# Reading a nanobody against uS8, one mutant at a time

The target is the small ribosomal subunit protein uS8 from Candidatus Liptonbacteria, and the sequence shown may be one domain of it.

Target sequence: MYYDTIIRIKNASAVGKEKVKIPFTKMDEAILNILSKFRYVKSITKKGRGIKRILDVELSYRENGQPRVSEIKFISKPQKRVYKSYSDLYSVRSGYGLGIISTPKGIMTVEDARKEKVGGEYLFQVW

Starting nanobody, the first current lead: QVKLEESGGGLVQAGGSLRLSCAASGSIFGIDSMGWFRQAPGKEREFVADIDLDEGFTYYADSVKGRFTIYRDNYKNTVYLQMNSLKPEDTAVYYCNAFEYDTEQDYWGQGTQVTVSS

Predicted starting complex, target first:
């Protein structure tokens, strides 16, 4: 599931890789497109076809060489799912981080979920 | 040119096990994944299993999940398919496949027969 994808990105970034390959899912693509938009990853490219389709993720680093993906906090977990209404969504790290939520309108940031007035399953935070 | 050599096929009773091997040689630097397809008489070739040679993630057809295991040799361009709890419906010619993500090019072996008797 997306847990493995996010952990693989963090681990690959920690050792300084330029790219990492991820098995394709629509959910992972949606999450990674958001991370790319907010520059936590540099780019995402779909490669291969059918069941052999992958996401090739170009990793992002600060000028000092530190990964842009610094920390990940999983909110919803397999053993305990966490759902939030839009009114219970708050900024992450006073606006310096990003929250990712799965809603009926799609995967989006916590900020966008508040604007759209939709709740959903709170997936994880990154900073 | 990429060459794929399969081995390990044969006749086995239902419930038994076989291990298939596929060795790749030639112009192999572009190969991103290797795996197995199978074709029973009168049927279309169908996907069985695949492994990414760099990252090691695997895919399985639903019909073989929990019974078949694909794995790779750390030193060589060889993949293995461990087939456990074999059923008569697993009877087919098994083809090794190698795949390039960028070009979407497939390479095929000549196939190895697996026959599962009841």
């Amino acid at each position: 599931m997306y847990y493995d994808t996010i952990i693989r990105i963090k681990n690959a970034s920690a050792v300084g890789k330029e790219k990492v390959k991820i098995p394709f899912t629509k959910m992972d693509e949606a999450i990674l497109n958001i991370l790319s938009k907010f520059r936590y990853v540099k780019s995402i490219t779909k490669k291969g076809r059918g069941i052999k389709r992958i996401l090739d993720v170009e990793l992002s680093y600060r000028e000092n060489g530190q990964p842009r993906v610094s920390e990940i906090k999983f909110i919803s977990k397999p053993q305990k799912r966490v759902y939030k209404s839009y009114s219970d969504l708050y900024s992450v790290r006073s606006g310096y981080g990003l929250g990712i939520i799965s809603t009926p309108k799609g995967i989006m940031t916590v900020e966008d979920a508040r604007k759209e007035k939709v709740g959903g399953e709170y997936l994880f935070q990154v900073w | 040119q990429v060459k794929l050599e399969e081995s390990g096929g044969g006749l086995v009773q239902a419930g038994g096990s076989l291990r298939l091997s596929c060795a790749a040689s030639g112009s192999i630097f572009g190969i991103d994944s290797m795996g197995w397809f199978r074709q029973a008489p009168g049927k279309e070739r169908e996907f069985v299993a695949d492994i990414d040679l760099d990252e090691g993630f695997t895919y399985y057809a639903d019909s073989v999940k929990g019974r078949f295991t694909i794995y790779r040799d750390n030193y060589k361009n060889t993949v293995y398919l461990q087939m456990n709890s074999l059923k008569p419906e697993d009877t087919a010619v098994y083809y090794c496949n190698a795949f390039e993500y960028d070009t979407e090019q497939d390479y095929w072996g000549q196939g190895t027969q697996v026959t599962v008797s009841s």

The structures and the binding verdicts that follow all come from prediction; none has been measured.

## 1. D54→Y/D106→S

What happens when two of the nanobody's aspartates give up their charge at once, D54→Y in CDR2 and D106→S in CDR3? The mutant is expected to be a much weaker binder, so the current lead stays as it is. In the lead, D54 forms a salt bridge with the target's K21, and D106 forms salt bridges with the target's R49 and K52. The mutant's own placement is too uncertain to show what replaces them. A likely reason for the drop is lost charge pairing, since neither tyrosine nor serine carries the negative charge that these basic residues can attract. The two changes come together, so neither can be blamed alone.

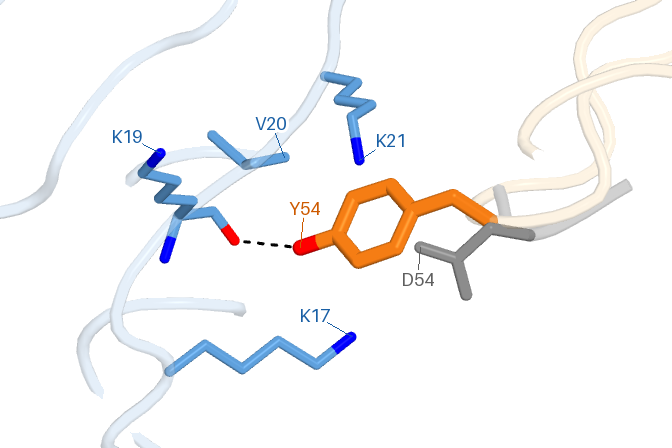
Close-up of D54→Y with the target's K17, K19, V20 and K21; the old side chain is gray, the new one orange and the target's residues blue. Each close-up shows one of several predicted models, with close polar atoms joined by dashes; the text follows the consensus of the predictions, so the two can differ.

## 2. D54→H/F57→G/N97→Y

Suppose CDR2 takes two changes, D54→H and F57→G, while CDR3 takes N97→Y. Does the interface hold? This mutant scores far below the current lead, which is kept. Before the changes, D54 pairs with the target's K21, F57 lies against the target's K21, P23 and I54, and N97 hydrogen-bonds to the target's K52. No reliable docked arrangement emerges afterwards. Glycine has no side chain to cover P23 and I54, which probably hurts, though the other two changes may contribute as well.

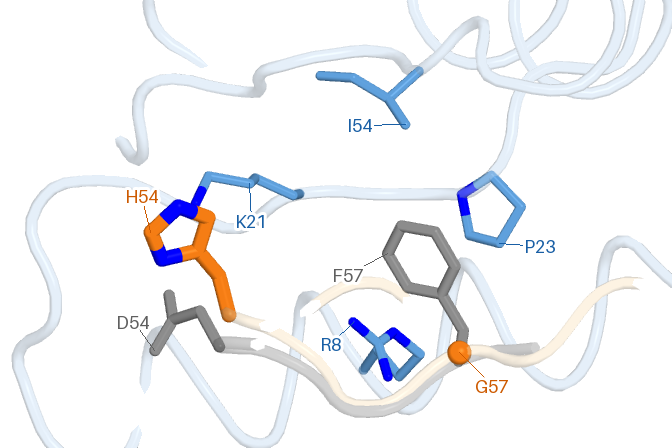
Close-up of F57→G and D54→H, the mutant laid onto the earlier design's pose, with the target's R8, K21, P23 and I54.

## 3. D54→E/Q105→A

What if the charge at 54 is kept and only the side chain grows, D54→E, while CDR3 takes Q105→A? The calculation sees practically no difference, and the current lead is retained. E54 still makes the salt bridge to the target's K21 that D54 made. Position 105 has no lasting contact with the target either before or after. The even result fits a simple reading: the charge at 54 survives, and the alanine replaces a side chain that was doing little at the interface.

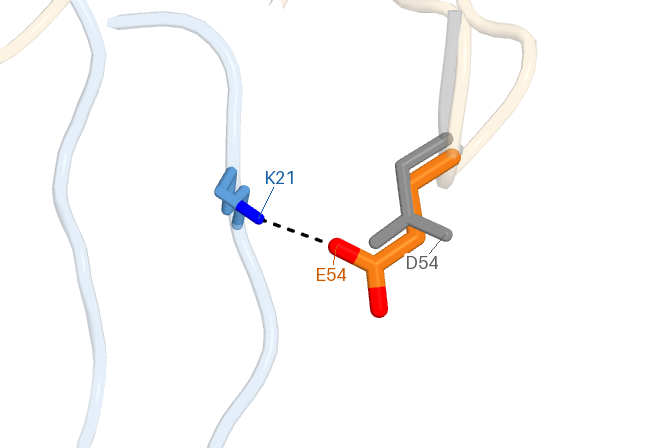
Close-up of D54→E with the target's K21.

## 4. S33→D/D52→Q/F99→Q

Now one change falls in each binding loop: S33→D in CDR1, D52→Q in CDR2 and F99→Q in CDR3. Is the sum a gain or a loss? The modelled interface deteriorates badly, and the lead does not change. In that lead, S33 only grazes the target's K52 and D52 only grazes K21, whereas F99 rests on the target's G48, R49 and K52. The mutant's binding pose can't be trusted, so no new contacts can be read. Losing the aromatic ring at 99 is a plausible cause, but the three changes aren't separated.

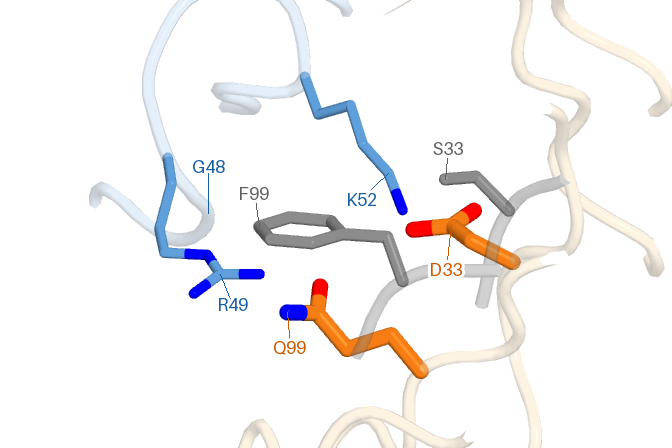
Close-up of F99→Q and S33→D with the target's G48, R49 and K52.

## 5. D52→N/F99→Y

Would a gentler pair do better, D52→N in CDR2 with F99→Y in CDR3? It is strongly disfavored by the calculation, and the current lead carries on. D52 makes only slight contact with the target's K21, and F99 sits against the target's G48, R49 and K52. Tyrosine keeps the aromatic ring, and asparagine is about the size of aspartate but uncharged. Neither fact accounts for so large a fall, and the model offers no dependable pose to examine. The contacts leave this one unexplained.

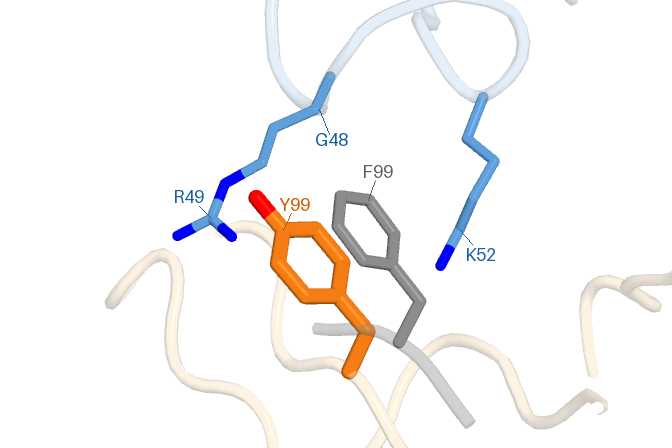
Close-up of F99→Y with the target's G48, R49 and K52.

## 6. G30→S/D54→E/F99→E

Position 99 lies near basic target residues, so can an acid serve there? The mutant joins F99→E in CDR3 to G30→S in CDR1 and D54→E in CDR2. It is predicted to impair binding severely, and the lead is unchanged. G30 has no steady partner on the target, D54 pairs with the target's K21, and F99 covers the target's G48, R49 and K52. The new arrangement is unresolved. D54→E made little difference alongside Q105→A, so suspicion shifts towards the other two changes. Glutamate could attract R49 and K52, yet it lacks the broad aromatic surface of phenylalanine, which may matter more.

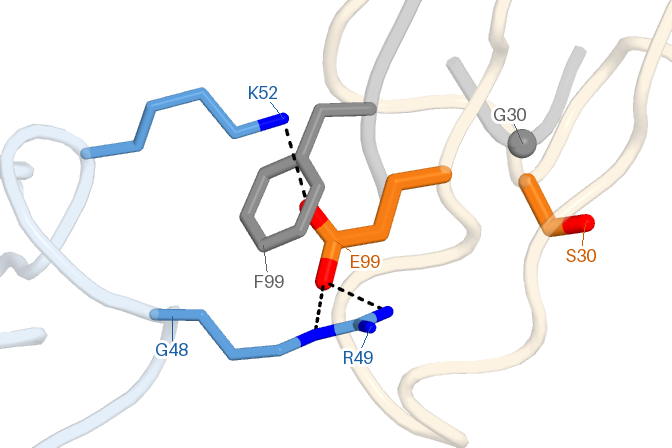
Close-up of F99→E and G30→S with the target's G48, R49 and K52.

## 7. E55→M/Y59→T/F99→V

Can smaller or uncharged side chains take over at three contact positions, with E55→M and Y59→T in CDR2 and F99→V in CDR3? This mutant is expected to be a far weaker binder, and it is set aside. E55 has a salt bridge with the target's R8, a hydrogen bond to the backbone of K21 and contact along K21 itself. Y59 touches the target's P23 and I51 and hydrogen-bonds to the backbone of R53, while F99 covers G48, R49 and K52. The model can't place the altered nanobody with any certainty. One probable cost is the charge at 55, because methionine can't form a salt bridge with R8, but the losses at 59 and 99 are mixed in.

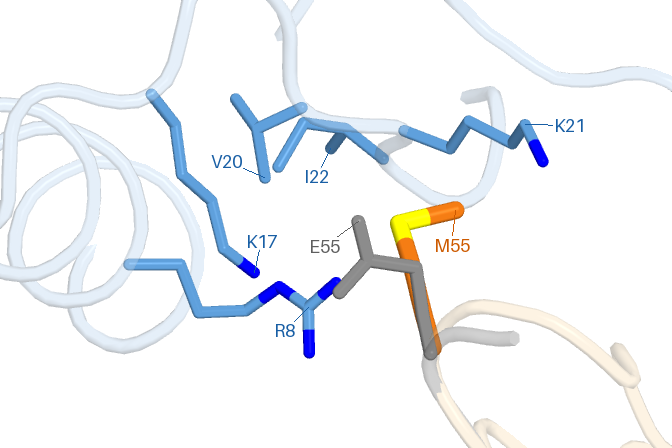
Close-up of E55→M, the mutant laid onto the earlier design's pose, with the target's R8, K17, V20, K21 and I22.

## 8. G30→S/D54→E/F99→Y

What if the same G30→S and D54→E are now paired with F99→Y, which keeps the ring? The mutant scores clearly below the current lead, which remains in place. This time the contacts can be read. S30 still has no steady partner, and E54 keeps the salt bridge to the target's K21. Y99 stays against G48, R49 and K52, and adds hydrogen bonds to R49 and to its backbone. Elsewhere, D50 loses its contact with the target's K52, and Y101 loses its contact with G48. Those losses may matter, but the contacts don't settle why a mutant with extra hydrogen bonds falls behind.

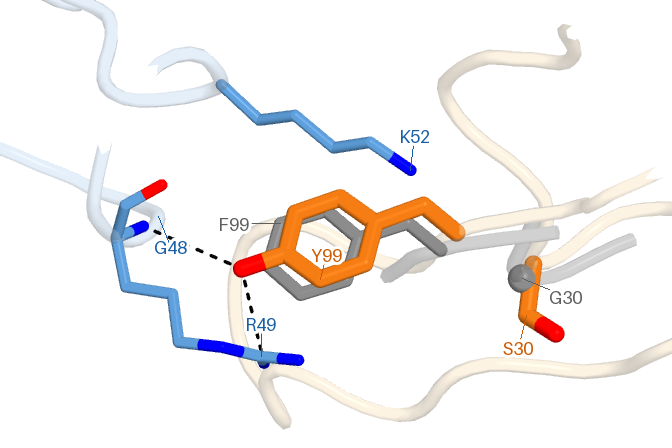
Close-up of F99→Y and G30→S with the target's G48, R49 and K52.

## 9. S33→D/D52→F/E55→D

Here CDR1 gains an acid through S33→D, while CDR2 takes an aromatic ring, D52→F, and a shorter acid, E55→D. Does the trade pay? The modelled interface improves, and this mutant becomes the new current lead. D33 now forms a salt bridge with the target's K52, which S33 merely grazed. F52 lies against the target's K21, P23 and I54, where D52 had only slight contact with K21. D55 keeps the salt bridge to R8 but gives up E55's other contacts with K21. Around them, F37 reaches I51, Y101 reaches K47, and F57 gains R8 while leaving K21 and I54; D50 no longer rests on K52. The new nonpolar contact at 52 is a likely contributor, although the gain belongs to the set.

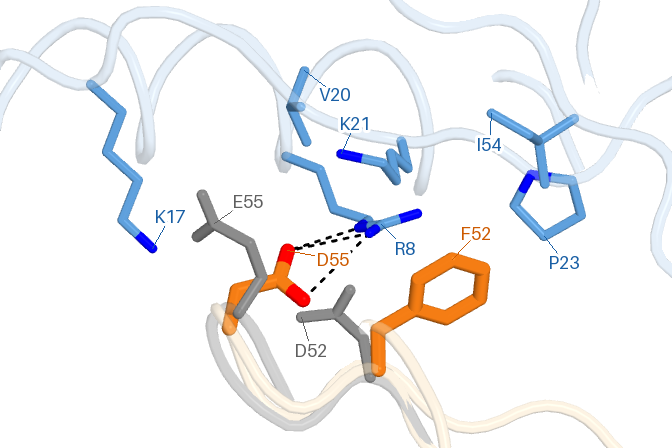
Close-up of E55→D and D52→F, the old binder laid onto the new pose, with the target's R8, K17, V20, K21, P23 and I54.

## 10. D33→I/D106→E

Is the new acid in CDR1 worth keeping? This mutant removes it with D33→I and lengthens another in CDR3 with D106→E. The result is favored by the calculation, and the current lead now carries both changes. I33 gives up the salt bridge to the target's K52 and meets it only lightly. E106 maintains the salt bridge to the target's R49 that D106 made. Y59 gains a hydrogen bond to the backbone of I51, and E104 loses one to the backbone of G48. These modest exchanges don't explain the improvement, but they do suggest that the salt bridge at 33 isn't essential.

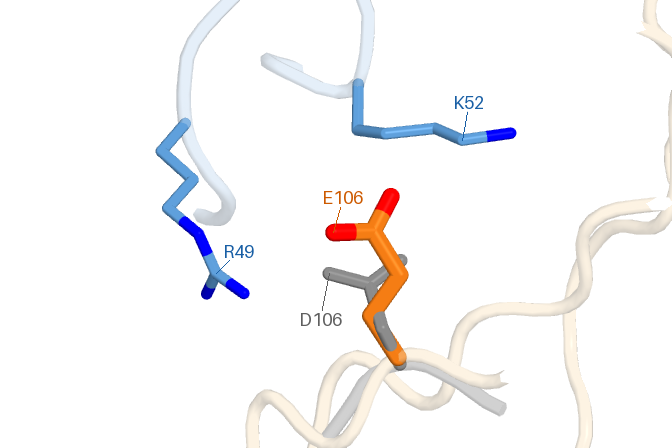
Close-up of D106→E with the target's R49 and K52.

## 11. F52→Y/D54→L/D55→N

How much change can CDR2 absorb, with F52→Y, D54→L and D55→N side by side? The mutant is expected to be a much weaker binder, and the current lead stands. F52 lies on the target's K21, P23 and I54, D54 now has only slight contact with K17, and D55 holds a salt bridge with R8. Where these side chains go after the changes is unclear. Asparagine is uncharged and can't keep the salt bridge to R8, a reasonable suspect, but the changes at 52 and 54 arrive with it.

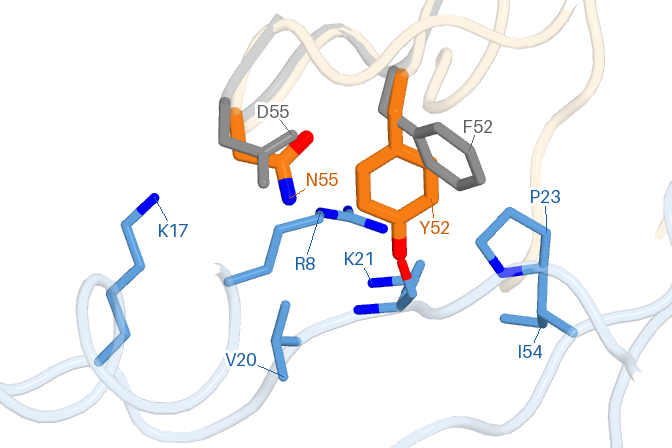
Close-up of F52→Y and D55→N, the mutant laid onto the earlier design's pose, with the target's R8, K17, V20, K21, P23 and I54.

## 12. F57→D/Y59→L/E104→Y

What if character is exchanged at three contact sites: F57→D and Y59→L in CDR2, and E104→Y in CDR3? Binding is predicted to suffer heavily, so nothing is carried forward. F57 sits against the target's D4, R8 and P23. Y59 touches P23 and hydrogen-bonds to the backbone of I51, and E104 has a salt bridge with R49. The calculation doesn't settle on a convincing pose for the mutant. Aspartate at 57 would replace an aromatic surface with a negative charge near the target's own D4, which probably counts against it. The other two changes could also share the blame.

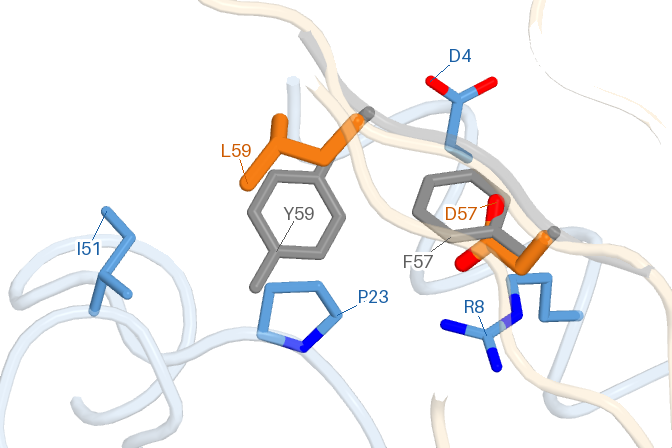
Close-up of Y59→L and F57→D, the mutant laid onto the earlier design's pose, with the target's D4, R8, P23 and I51.

## 13. F52→Y/F99→W/Y101→L

Two changes here keep an aromatic ring, F52→Y in CDR2 and F99→W in CDR3, and one removes it, Y101→L in CDR3. Where does that leave the interface? It scores far below the current lead, which is retained. Y52 keeps the target's K21 and P23, adds R8 and loses I54. W99 still meets G48 and K52, gains K47, R53 and I54, and leaves R49. L101 keeps K21 and I54 but loses K47, G48, K52 and a hydrogen bond to K52's backbone. I33 now rests on K52 and Y59 bonds to R8, but F47 leaves I51, F57 leaves P23, and Y59 drops its bond to I51's backbone. D102 also comes close to the target's D56, a like charge. Leucine can't make the hydrogen bond that Y101's side chain made, which may be part of the cost.

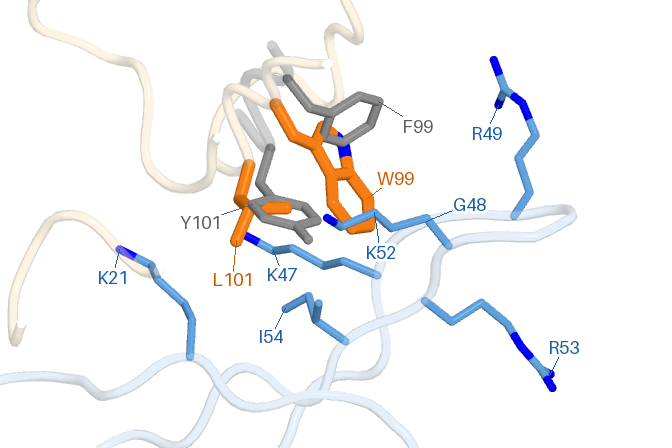
Close-up of Y101→L and F99→W with the target's K21, K47, G48, R49, K52, R53 and I54.

## 14. F52→L/E104→N

Is any greasy side chain good enough at 52? The mutant tests F52→L in CDR2 together with E104→N in CDR3. It is strongly disfavored by the calculation, and the lead does not move. F52 covers the target's K21, P23 and I54, and E104 pairs with R49. The mutant has no well-defined pose to compare. Leucine is nonpolar but has no aromatic ring, and asparagine has no charge for R49; either loss, or both, could lie behind the fall.

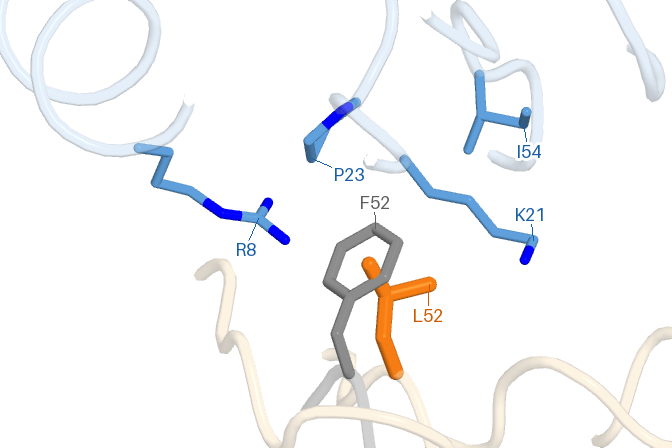
Close-up of F52→L with the target's R8, K21, P23 and I54.

## 15. Y59→R/F99→Y/E104→T

Can a basic residue sit in CDR2 against such a basic target? Y59→R tries it, alongside F99→Y and E104→T in CDR3. The mutant is expected to be a stronger binder, and all three changes enter the current lead. R59 stays against the target's P23 and keeps the hydrogen bond to I51's backbone. Y99 retains contact with K52 but leaves G48 and R49, and T104 has no steady contact where E104 had a salt bridge with R49. F37 also leaves K52, and D50 loses its salt bridge there. On contacts alone this looks like a loss, so they don't explain the gain.

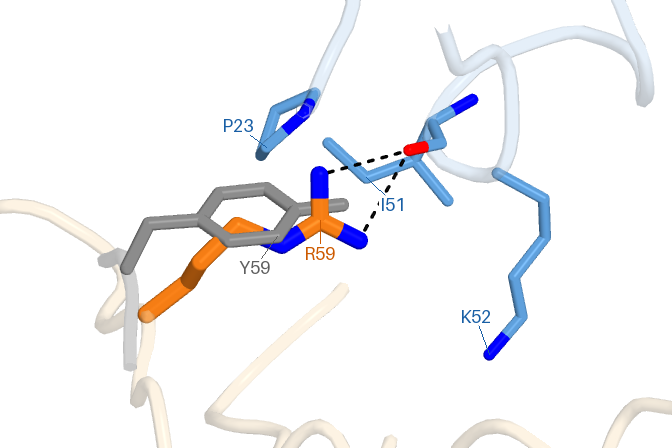
Close-up of Y59→R with the target's P23, I51 and K52.

## 16. D55→F/Y99→S/Y101→N

What if CDR2 swaps its acid for a ring, D55→F, while CDR3 loses two rings through Y99→S and Y101→N? The modelled interface deteriorates greatly, and the current lead is kept. D55 has a salt bridge with the target's R8, and Y99 rests on K52. Y101 touches K21, K47, G48, K52 and I54 and hydrogen-bonds to K52's backbone. The replacements have no pose worth interpreting. Serine and asparagine offer much less surface than tyrosine, a likely handicap, but the lost charge at 55 can't be separated from it.

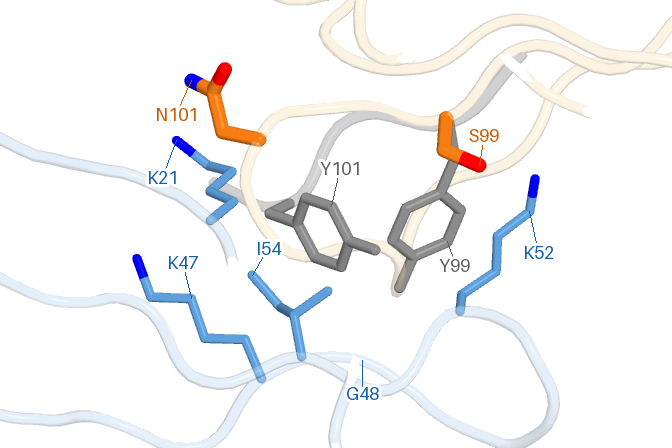
Close-up of Y101→N and Y99→S, the mutant laid onto the earlier design's pose, with the target's K21, K47, G48, K52 and I54.

## 17. F52→E/F57→Q/Y101→L

Could an acid at 52 exploit the nearby lysine, with F52→E and F57→Q in CDR2 and Y101→L in CDR3? The mutant is predicted to impair binding by a wide margin, and it is not adopted. F52 lies on the target's K21, P23 and I54, F57 on D4, R8 and P23, and Y101 spans K21, K47, G48, K52 and I54 while bonding to K52's backbone. How the mutant would sit remains undetermined. All three changes remove an aromatic ring, and that shared loss is the simplest inference, with no way to rank the three.

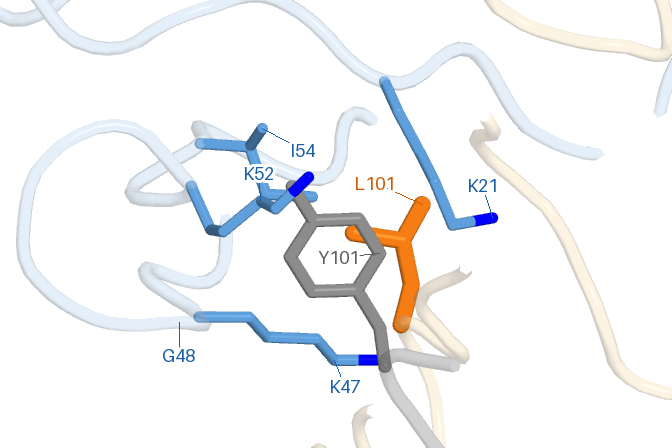
Close-up of Y101→L, the mutant laid onto the earlier design's pose, with the target's K21, K47, G48, K52 and I54.

## What this target wants from a binder

The best design overall is the mutant from section 15, which scores far above the starting nanobody. It carries S33→I, D52→F, E55→D, Y59→R, F99→Y, E104→T and D106→E.

Best design: QVKLEESGGGLVQAGGSLRLSCAASGSIFGIDIMGWFRQAPGKEREFVADIFLDDGFTRYADSVKGRFTIYRDNYKNTVYLQMNSLKPEDTAVYYCNAYEYDTTQEYWGQGTQVTVSS

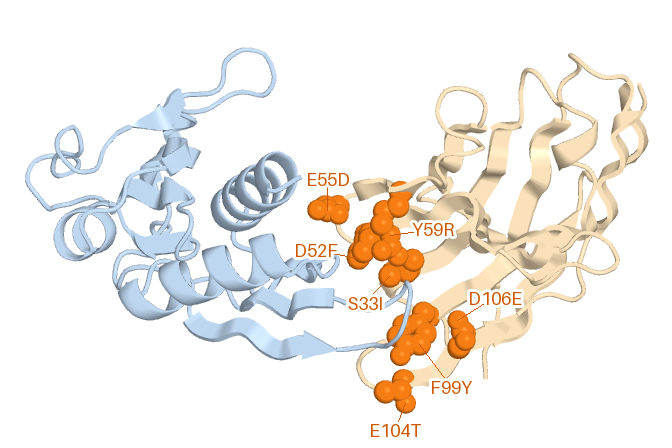
The whole complex of the best design, target pale blue and binder pale orange, with the side chains that differ from the start shown as orange spheres.

What do the predictions favor? Aromatic side chains over the target's nonpolar spots, with acids facing its lysines and arginines. In the best model, F52 and F57 share P23, F52 and Y101 both reach I54, and the framework's F37 and F47 rest on I51. Phenylalanine is the safest choice at 52 and 57, and tyrosine at 101: every replacement tried in a lead that had them falls far behind, though always in company.

Acids suit 55, where D55 pairs with R8, and CDR1's D32 and CDR3's D102, which pair with K21 and K47. At 55, the uncharged replacements all appear in failing mutants. At 54, glutamate is about as good as aspartate in the starting design, while uncharged or weakly basic substitutes appear only in failures. An acid at 106 is also favored, though its salt bridge to R49 is absent from the best model. N97, bonded to K52, is best left alone on the thin evidence of one mixed mutant.

Other positions depend on their surroundings. At 99 an aromatic ring is necessary but not sufficient: tyrosine loses in two mutants and wins in a third, tryptophan fails in its one mixture, and non-aromatic choices all fail. Arginine works at 59 in the best design, while threonine and leucine appear only in failures. Position 33 accepts isoleucine, and 104 accepts threonine, without a clear reason from contacts.

What should be avoided, then, is stripping rings from 52, 57, 99 or 101, or removing the acid at 55. A tally of contacts is no substitute for testing each change alone.